Mutating a minibinder against a Burkholderiales protein

The target was a phosphomevalonate dehydratase small subunit-like domain-containing protein from Burkholderiales, or possibly one domain of it.

Target sequence: MTGQTQGKAVIARERISFWGGFDPQTGRIVDPYSSLRGRDISDCVLILLSSKGSSGTSGMLSLATRAGHAPAAMIQVEMDPVTVMGCLVNNIPLLQASGFDPFEQIQDGDLVRIDGENGTITLTPGQA

Starting minibinder, 73 residues: EKIFNVNPHGNKKGFTAKQLKKALKEVEEKMGELEPESEVQEEAMRKAREDIKEFKKIIKEVEKEEELDALLN

This is the structural model for those sequences.
Amino acid sequence: MTGQTQGKAVIARERISFWGGFDPQTGRIVDPYSSLRGRDISDCVLILLSSKGSSGTSGMLSLATRAGHAPAAMIQVEMDPVTVMGCLVNNIPLLQASGFDPFEQIQDGDLVRIDGENGTITLTPGQA
Amino acid sequence: EKIFNVNPHGNKKGFTAKQLKKALKEVEEKMGELEPESEVQEEAMRKAREDIKEFKKIIKEVEKEEELDALLN
């Protein structure tokens, strides 16, 4: 319902196209130029620079939510309005990384626990 | 290693109504740039229009929460 959200970190030091680079029916990144190509982001904590800003981003996130393939949460370095809308309407926790570099502090596969009420995250290193 | 997006007495989503209204304006301005090329993209576009309506409701809820907080503080 509410409370804590958690998931394995999926790291993209890049902007992600949800409009053309993401398949909401499988949860996979399909952009052939993305470092995440083929990666399933369902139920992950997705760490990214931002979306690429397409206004279709919220619709793609909404389709993924209905299919059970949305990320559990998103952490952006740069907030973009289409991701803000898509996360809010689908109850996906969205945080902006501030005061640290998430790409240096969070490793792929780390368990990320998010306390949205306190505005904190807790990292447990991944086992591999 | 922690991220602080502090809004302990604000809305549940950590954004002010002002921030959300700015986001809404930018989203509505960008809607005309979409060129769907697949049935999935067409469906996502229809969902985005529905999402805008829901987003407007969320903004009004945040405004009400801000008015209540202002009254109590």
């Amino acid at each position: 319902m509410t409370g804590q959200t958690q998931g394995k970190a999926v790291i993209a030091r890049e902007r992600i196209s949800f409009w053309g680079g993401f398949d909401p029916q499988t949860g996979r990144i399909v952009d052939p130029y993305s470092s995440l190509r083929g990666r399933d982001i369902s139920d992950c904590v997705l760490i990214l620079l931002s979306s690429k800003g397409s206004s279709g981003t919220s619709g793609m996130l909404s389709l993924a939510t209905r299919a059970g393939h949305a990320p559990a949460a998103m952490i952006q370095v740069e907030m973009d309005p289409v991701t803000v809308m898509g996360c809010l309407v689908n109850n996906i926790p969205l945080l902006q990384a501030s005061g640290f570099d998430p790409f240096e502090q969070i490793q792929d596969g780390d368990l990320v626990r998010i306390d949205g009420e306190n505005g904190t995250i807790t990292l447990t290193p991944g086992q591999a | 290693e922690k991220i602080f997006n502090v809004n302990p007495h604000g809305n549940k989503k950590g954004f002010t109504a002002k921030q959300l209204k700015k986001a809404l304006k930018e989203v509505e301005e960008k809607m005309g740039e979409l060129e769907p090329e697949s049935e999935v993209q067409e469906e996502a576009m229809r969902k985005a229009r529905e999402d805008i309506k829901e987003f407007k409701k969320i903004i009004k809820e945040v405004e009400k929460e801000e008015e209540l907080d202002a009254l109590l503080n």

Every structure and outcome here came from a prediction model, so each is a plausible estimate rather than a measurement.

The first trial made Q41I and I52R in the binder's second helix, and the calculation strongly disfavored the pair. Gln41 had rested against target Trp19 and hydrogen-bonded to its backbone, while Ile52 had touched target Met85. The mutant could not be placed reliably, but losing a hydrogen bond and putting a charge beside methionine were both plausible costs. The starting design remained the reference, the best design so far and the base for the next trial.

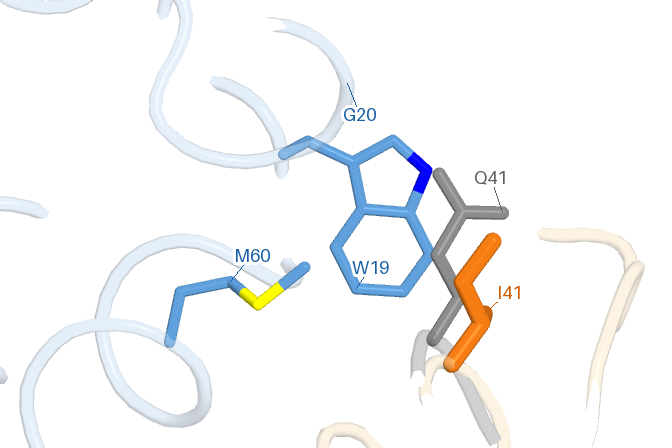
Q41I, with the old side chain in gray, the new one in orange and target Trp19, Gly20 and Met60 in blue. Each close-up shows one of several predicted models, with close polar atoms joined by dashes; a bond that most other predictions lack is treated as absent in the text.

L20V and V27M, in the first helix, were heavily disfavored. Binder Leu20 had leaned on target Leu88, and Val27 had nestled among target Pro81, Val82 and Met85. No trustworthy pose emerged, though shortening one side chain and lengthening the other may have spoiled a close hydrophobic fit.

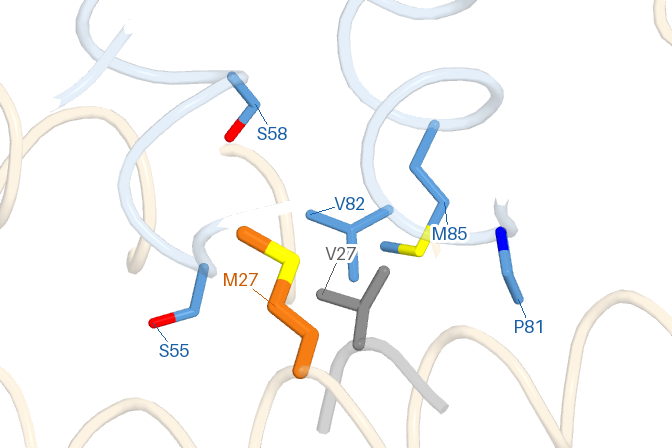
V27M beside target Pro81, Val82 and Met85.

Trial 3 combined K2W and A48V, and the calculation favored it. In the binder's N-terminal strand, Lys2 had grazed target Ile121, and tryptophan only grazed Ile121 and Thr122. In the second helix, Ala48 had scarcely reached the target, whereas valine settled against target Gly56, perhaps filling space left by glycine's lack of a side chain. Binder Met31 lost contact with target Ser55. The two effects could not be separated, and both mutations entered the reference.

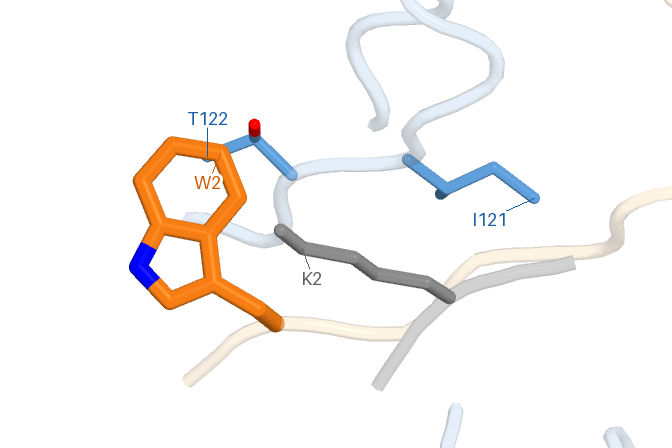
K2W near target Ile121 and Thr122, with the old binder laid onto the new pose.

I3T with N11A made no appreciable difference. Threonine, like the binder's Ile3 before it, only brushed the target strand from Thr120 to Thr122, and loop position 11 had no steady contact in either form. There was apparently little to lose.

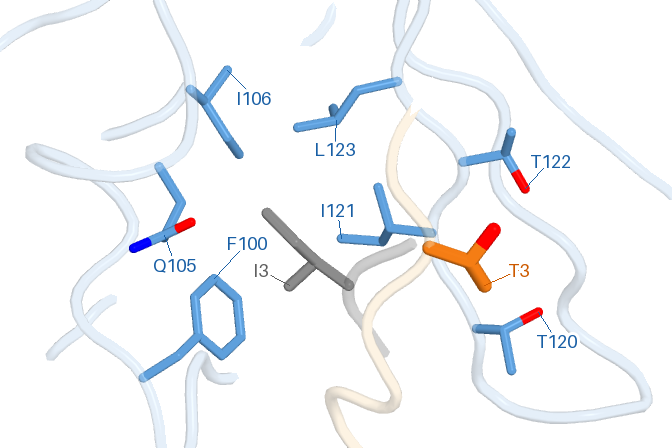
I3T alongside target Thr120, Ile121 and Thr122.

Next came V48Y and E54Y in the second helix, which the calculation disfavored by a wide margin. Tyr48 lay against target Ser55 and Met85 instead of Gly56, and binder Asp51 stopped packing against target Ser58. Tyr54 kept glutamate's contact with target Val89. A ring at 48 may have been too bulky for the spot valine occupied.

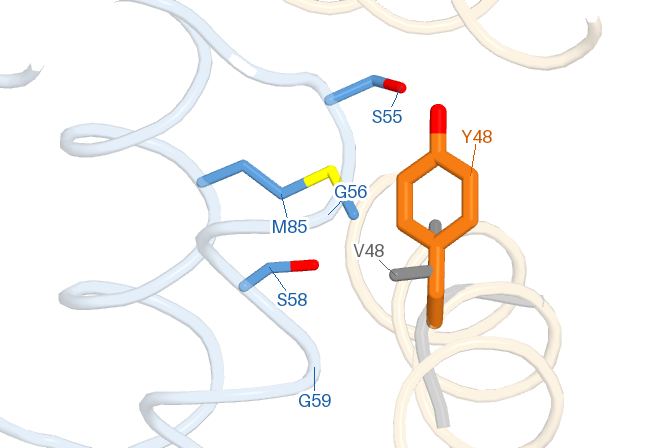
V48Y among target Ser55, Gly56, Ser58 and Met85.

K30R with I58V was disfavored. In the first helix, Arg30 kept lysine's hydrogen bond to the backbone of target Gly53, and its own backbone bonded to target Ser55. In the second, Val58 lost the hold that isoleucine had on target Leu88 and Val89. That missing hydrophobic contact seemed the likelier cost.

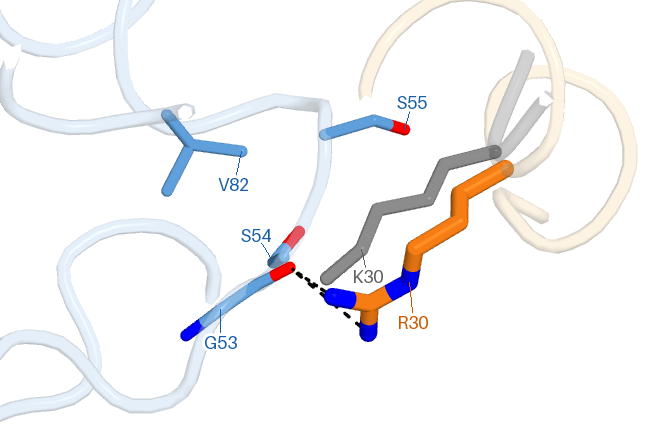
K30R near target Gly53, Ser54 and Ser55.

Trial 7 altered two binder loops with F15Y and L34P and came out level with the reference. Tyr15 kept target Met79 and Val84, gave up Leu88, and hydrogen-bonded to Gln76 and Gln96. Pro34 held target Trp19 but let go of Ser54 and Ser55. The binder's strand gained packing, while its Lys47 lost contact with target Leu63 and Arg66. Gains and losses may have canceled.

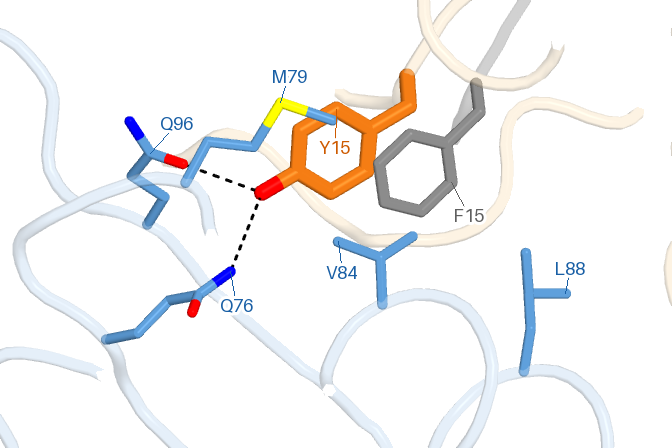
F15Y with target Gln76, Met79, Val84, Leu88 and Gln96.

L34I and Q41R were neither favored nor disfavored. Ile34 retained only target Trp19. Arg41 preserved both of glutamine's interactions with that tryptophan and reached target Met60, which binder Val40 released. Unlike isoleucine, arginine has a long side chain that donates hydrogen bonds, which may explain why it was tolerated.

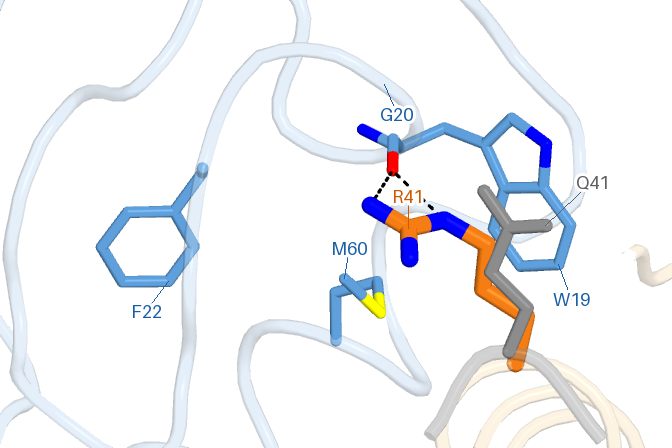
Q41R beside target Trp19, Gly20 and Met60.

Pairing K30Q with Q41I gave a design that the calculation strongly disfavored. The original binder residues had hydrogen-bonded to the target backbone at Gly53 and Trp19, and the mutant's placement was too uncertain to interpret. Q41I had now appeared in two such results, making it the main suspect, although it was not tested alone.

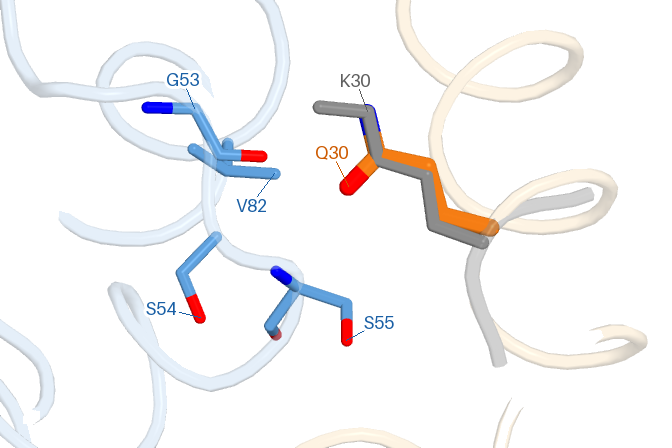
K30Q near target Gly53, Ser55 and Val82.

N5Y and F15V together left the prediction about the same. Binder Asn5 had only skimmed the target, but tyrosine packed against target Met79, Leu94 and Gln96 and formed a backbone hydrogen bond with Leu94. Val15 lost nearly all of phenylalanine's contact with target Met79, Val84 and Leu88. Elsewhere the binder's strand gained packing and its helices lost some, suggesting an even trade.

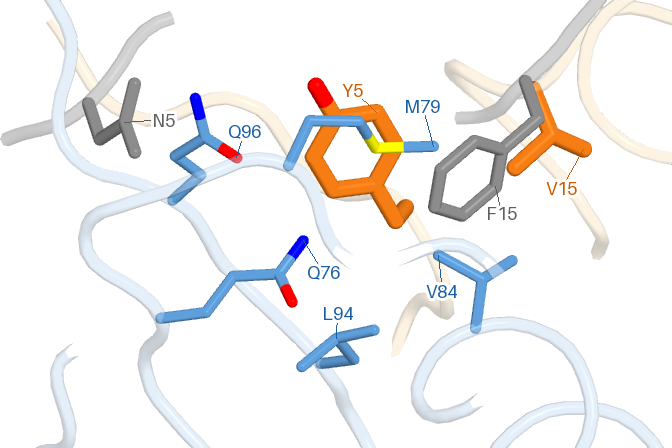
N5Y and F15V near target Met79, Val84, Leu94 and Gln96, with the old binder laid onto the new pose.

Trial 11, N7E with K47Q, was neutral. Binder Gln47 removed a positive charge near target Arg66, and binder Glu43 formed a salt bridge with that arginine. However, glutamine lost lysine's contact with target Leu63, and binder Met45 came off target Trp19, possibly offsetting the better charge pairing. Loop position 7 stayed at the fringe.

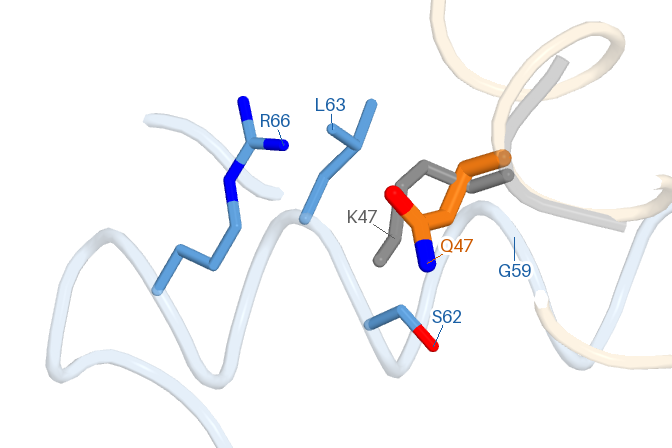
K47Q with target Gly59, Ser62, Leu63 and Arg66.

With N5D and N7Y, the calculation showed no preference. Both binder asparagines had made only glancing contacts, and so did their replacements, Asp5 near target Phe100 and Tyr7 near target Gln96. Neither a charge nor a ring found a firm partner.

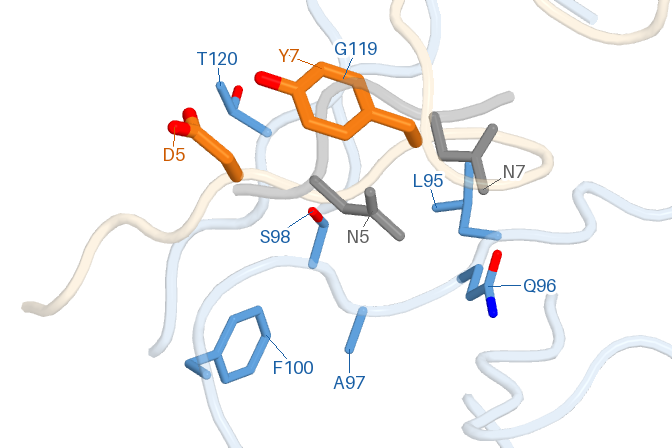
N5D and N7Y near target Gln96, Phe100, Gly119 and Thr120.

I3F combined with V48Y was disfavored. Phe3 made firmer contact with target Thr120 than isoleucine had, but Tyr48 again exchanged target Gly56 for Ser55 and Met85. A second setback with a different partner mutation strengthened the inference that tyrosine was too large there.

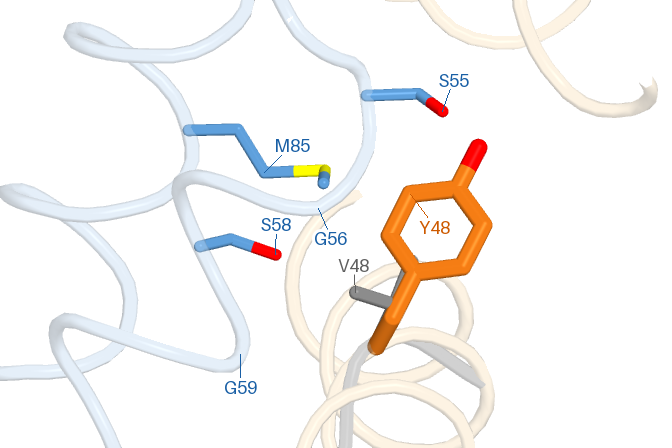
V48Y beside target Ser55, Gly56, Gly59 and Met85.

Trial 14 introduced E1S and K30L, and the pair was favored by the calculation. Where binder Glu1 had hardly met the target, serine hydrogen-bonded to the backbone of target Leu123. Along the strand, binder Ile3 gained packing against target Thr120, and Phe4 against target Phe100. Leu30 gave up lysine's bond to target Gly53 and made only light contact. A better seated strand was a plausible explanation, though neither mutation was isolated. Both were carried into the new reference.

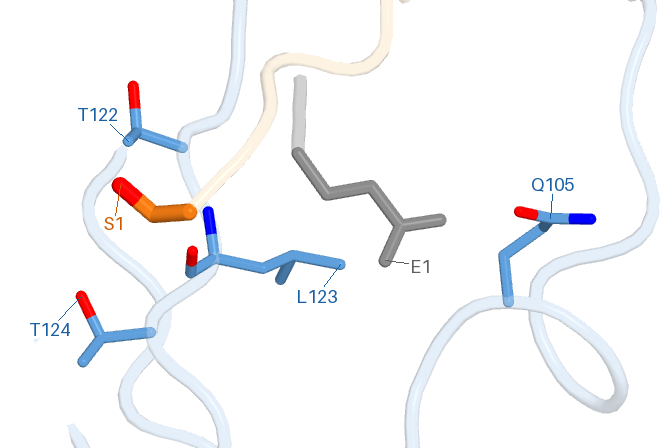
E1S near target Thr122, Leu123 and Thr124.

Against this reference, I3T and F4Y had little effect. Thr3 stayed on target Thr120 and added a hydrogen bond to Thr122. Binder Phe4 had sat among target Phe100, Gln105, Ile121 and Leu123. Tyrosine kept Phe100 and Ile121, hydrogen-bonded to Gln105 and paired backbones with Ile121, but lost Leu123. New hydrogen bonds often just replace bonds to water, which may be why these brought no gain.

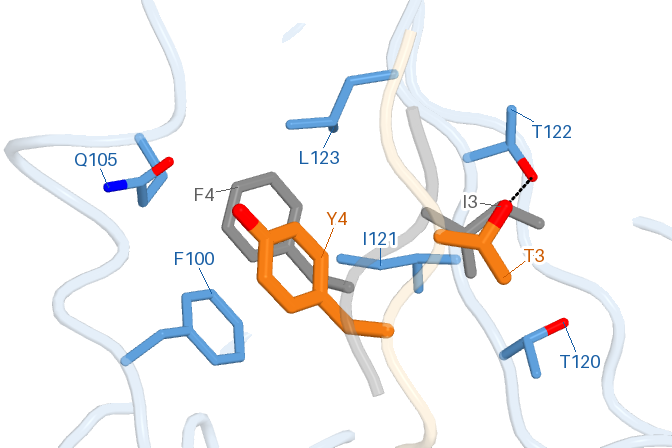
F4Y and I3T with target Phe100, Gln105, Thr120, Ile121 and Thr122.

N7Y with V48T also matched the reference. Tyr7, like asparagine, only brushed the target around Gln96. Thr48 traded valine's packing against target Gly56 for a hydrogen bond to the backbone of Gly59. Threonine has nearly valine's shape, so size may have mattered more than polarity at this position.

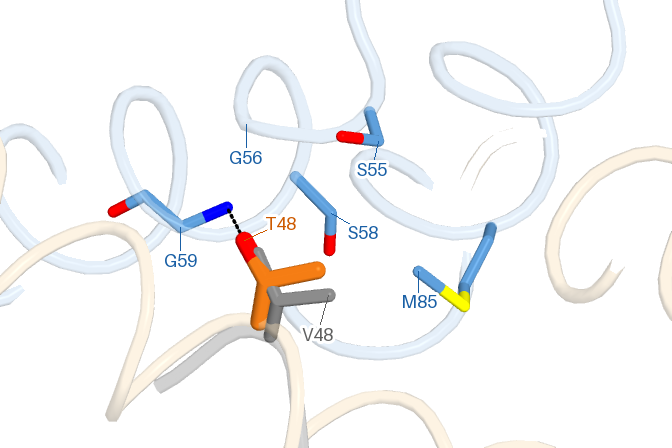
V48T among target Gly56, Ser58 and Gly59.

Trial 17 joined W2K to F4Y, and the calculation was indifferent. Binder Trp2 had by then come to rest on target Gln105 and Leu123, whereas lysine made a backbone hydrogen bond with Leu123. Tyr4 again bonded to target Gln105 and Ile121, and binder Glu43 gained a salt bridge to target Arg66. Restoring lysine at no evident cost hinted that A48V had mattered more in trial 3, though other positions now differed too.

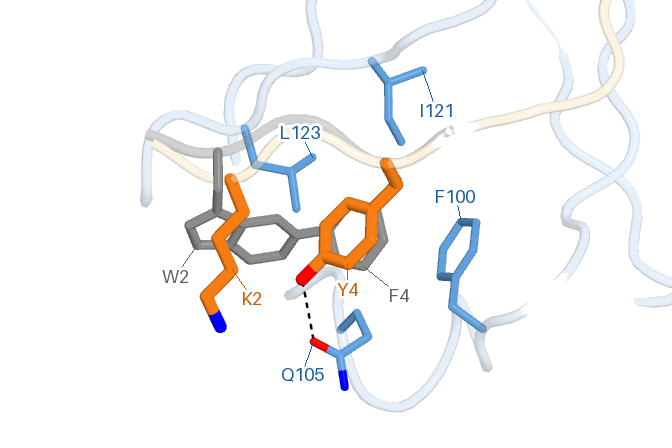
F4Y and W2K beside target Phe100, Gln105, Ile121 and Leu123.

Swapping the strand's aromatic residues, W2F with F4W, produced no clear change. Phe2 left target Gln105 but kept Leu123 and paired with its backbone. Trp4 retained all of phenylalanine's partners, reached target Ile106 and made a backbone bond with Ile121. Binder Glu43 again bridged to target Arg66. The contacts did not explain why these additions brought no benefit.

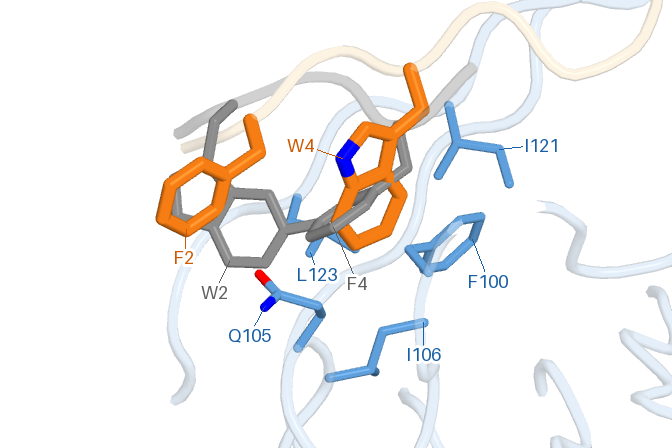
F4W and W2F with target Phe100, Gln105, Ile106, Ile121 and Leu123.

S1N with F4Y was neither favored nor disfavored. Asn1 replaced serine's bond to the backbone of target Leu123 with one to Thr124 and leaned on Thr122. Tyr4 hydrogen-bonded to target Gln105 and Ile121 while losing its packing against Ile121 and Leu123. These looked like comparable ways of holding the same target strand.

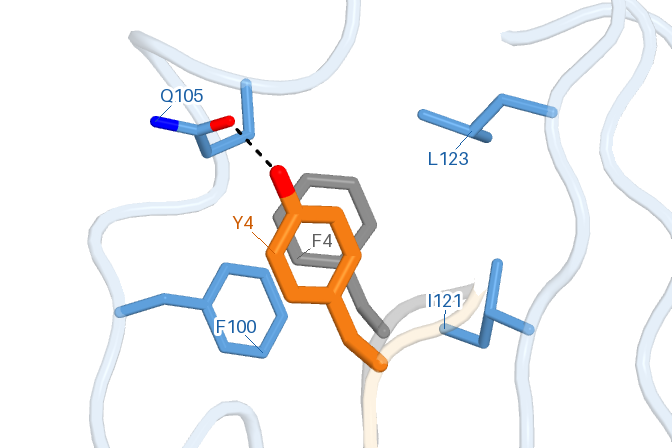
F4Y near target Phe100, Gln105, Ile121 and Leu123.

The best design overall was the reference from trial 14, carrying E1S, K2W, K30L and A48V. The calculation strongly favored it over the start and predicted its interface with confidence.

Final sequence: SWIFNVNPHGNKKGFTAKQLKKALKEVEELMGELEPESEVQEEAMRKVREDIKEFKKIIKEVEKEEELDALLN

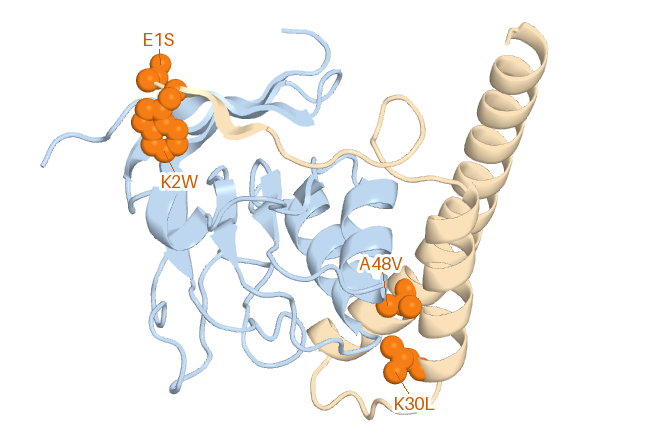
The final complex, with the target in pale blue, the binder in pale orange and the side chains changed by E1S, K2W, K30L and A48V as orange spheres.

The predictions favored a binder that covered the target's hydrophobic stretch from Met79 to Val89 with nonpolar side chains, here Phe15, Leu20, Ala23, Val27, Ile52, Phe55 and Ile58. Binder Leu34, Pro36 and Met45 gathered around target Trp19, and position 41 appeared to need a long hydrogen-bond donor, glutamine or arginine, for that residue's backbone. Near target Gly56 and Gly59, a compact branched residue, valine or threonine, suited position 48, while binder Asp51 bonded to target Ser58 and Ser62. The binder's N-terminal strand lay along target Thr120 to Leu123, accepting serine or asparagine at position 1 and phenylalanine, tyrosine or tryptophan at 4, with more latitude at 2.

The calculation argued most consistently against isoleucine at 41 and tyrosine at 48. It also disfavored designs that shortened Leu20 or Ile58, enlarged Val27 or put arginine at 52, though each of those was seen only once and alongside another mutation. Extra hydrogen bonds and salt bridges often left predicted binding unchanged, so the predictions favored preserving a close hydrophobic fit over simply adding polar contacts.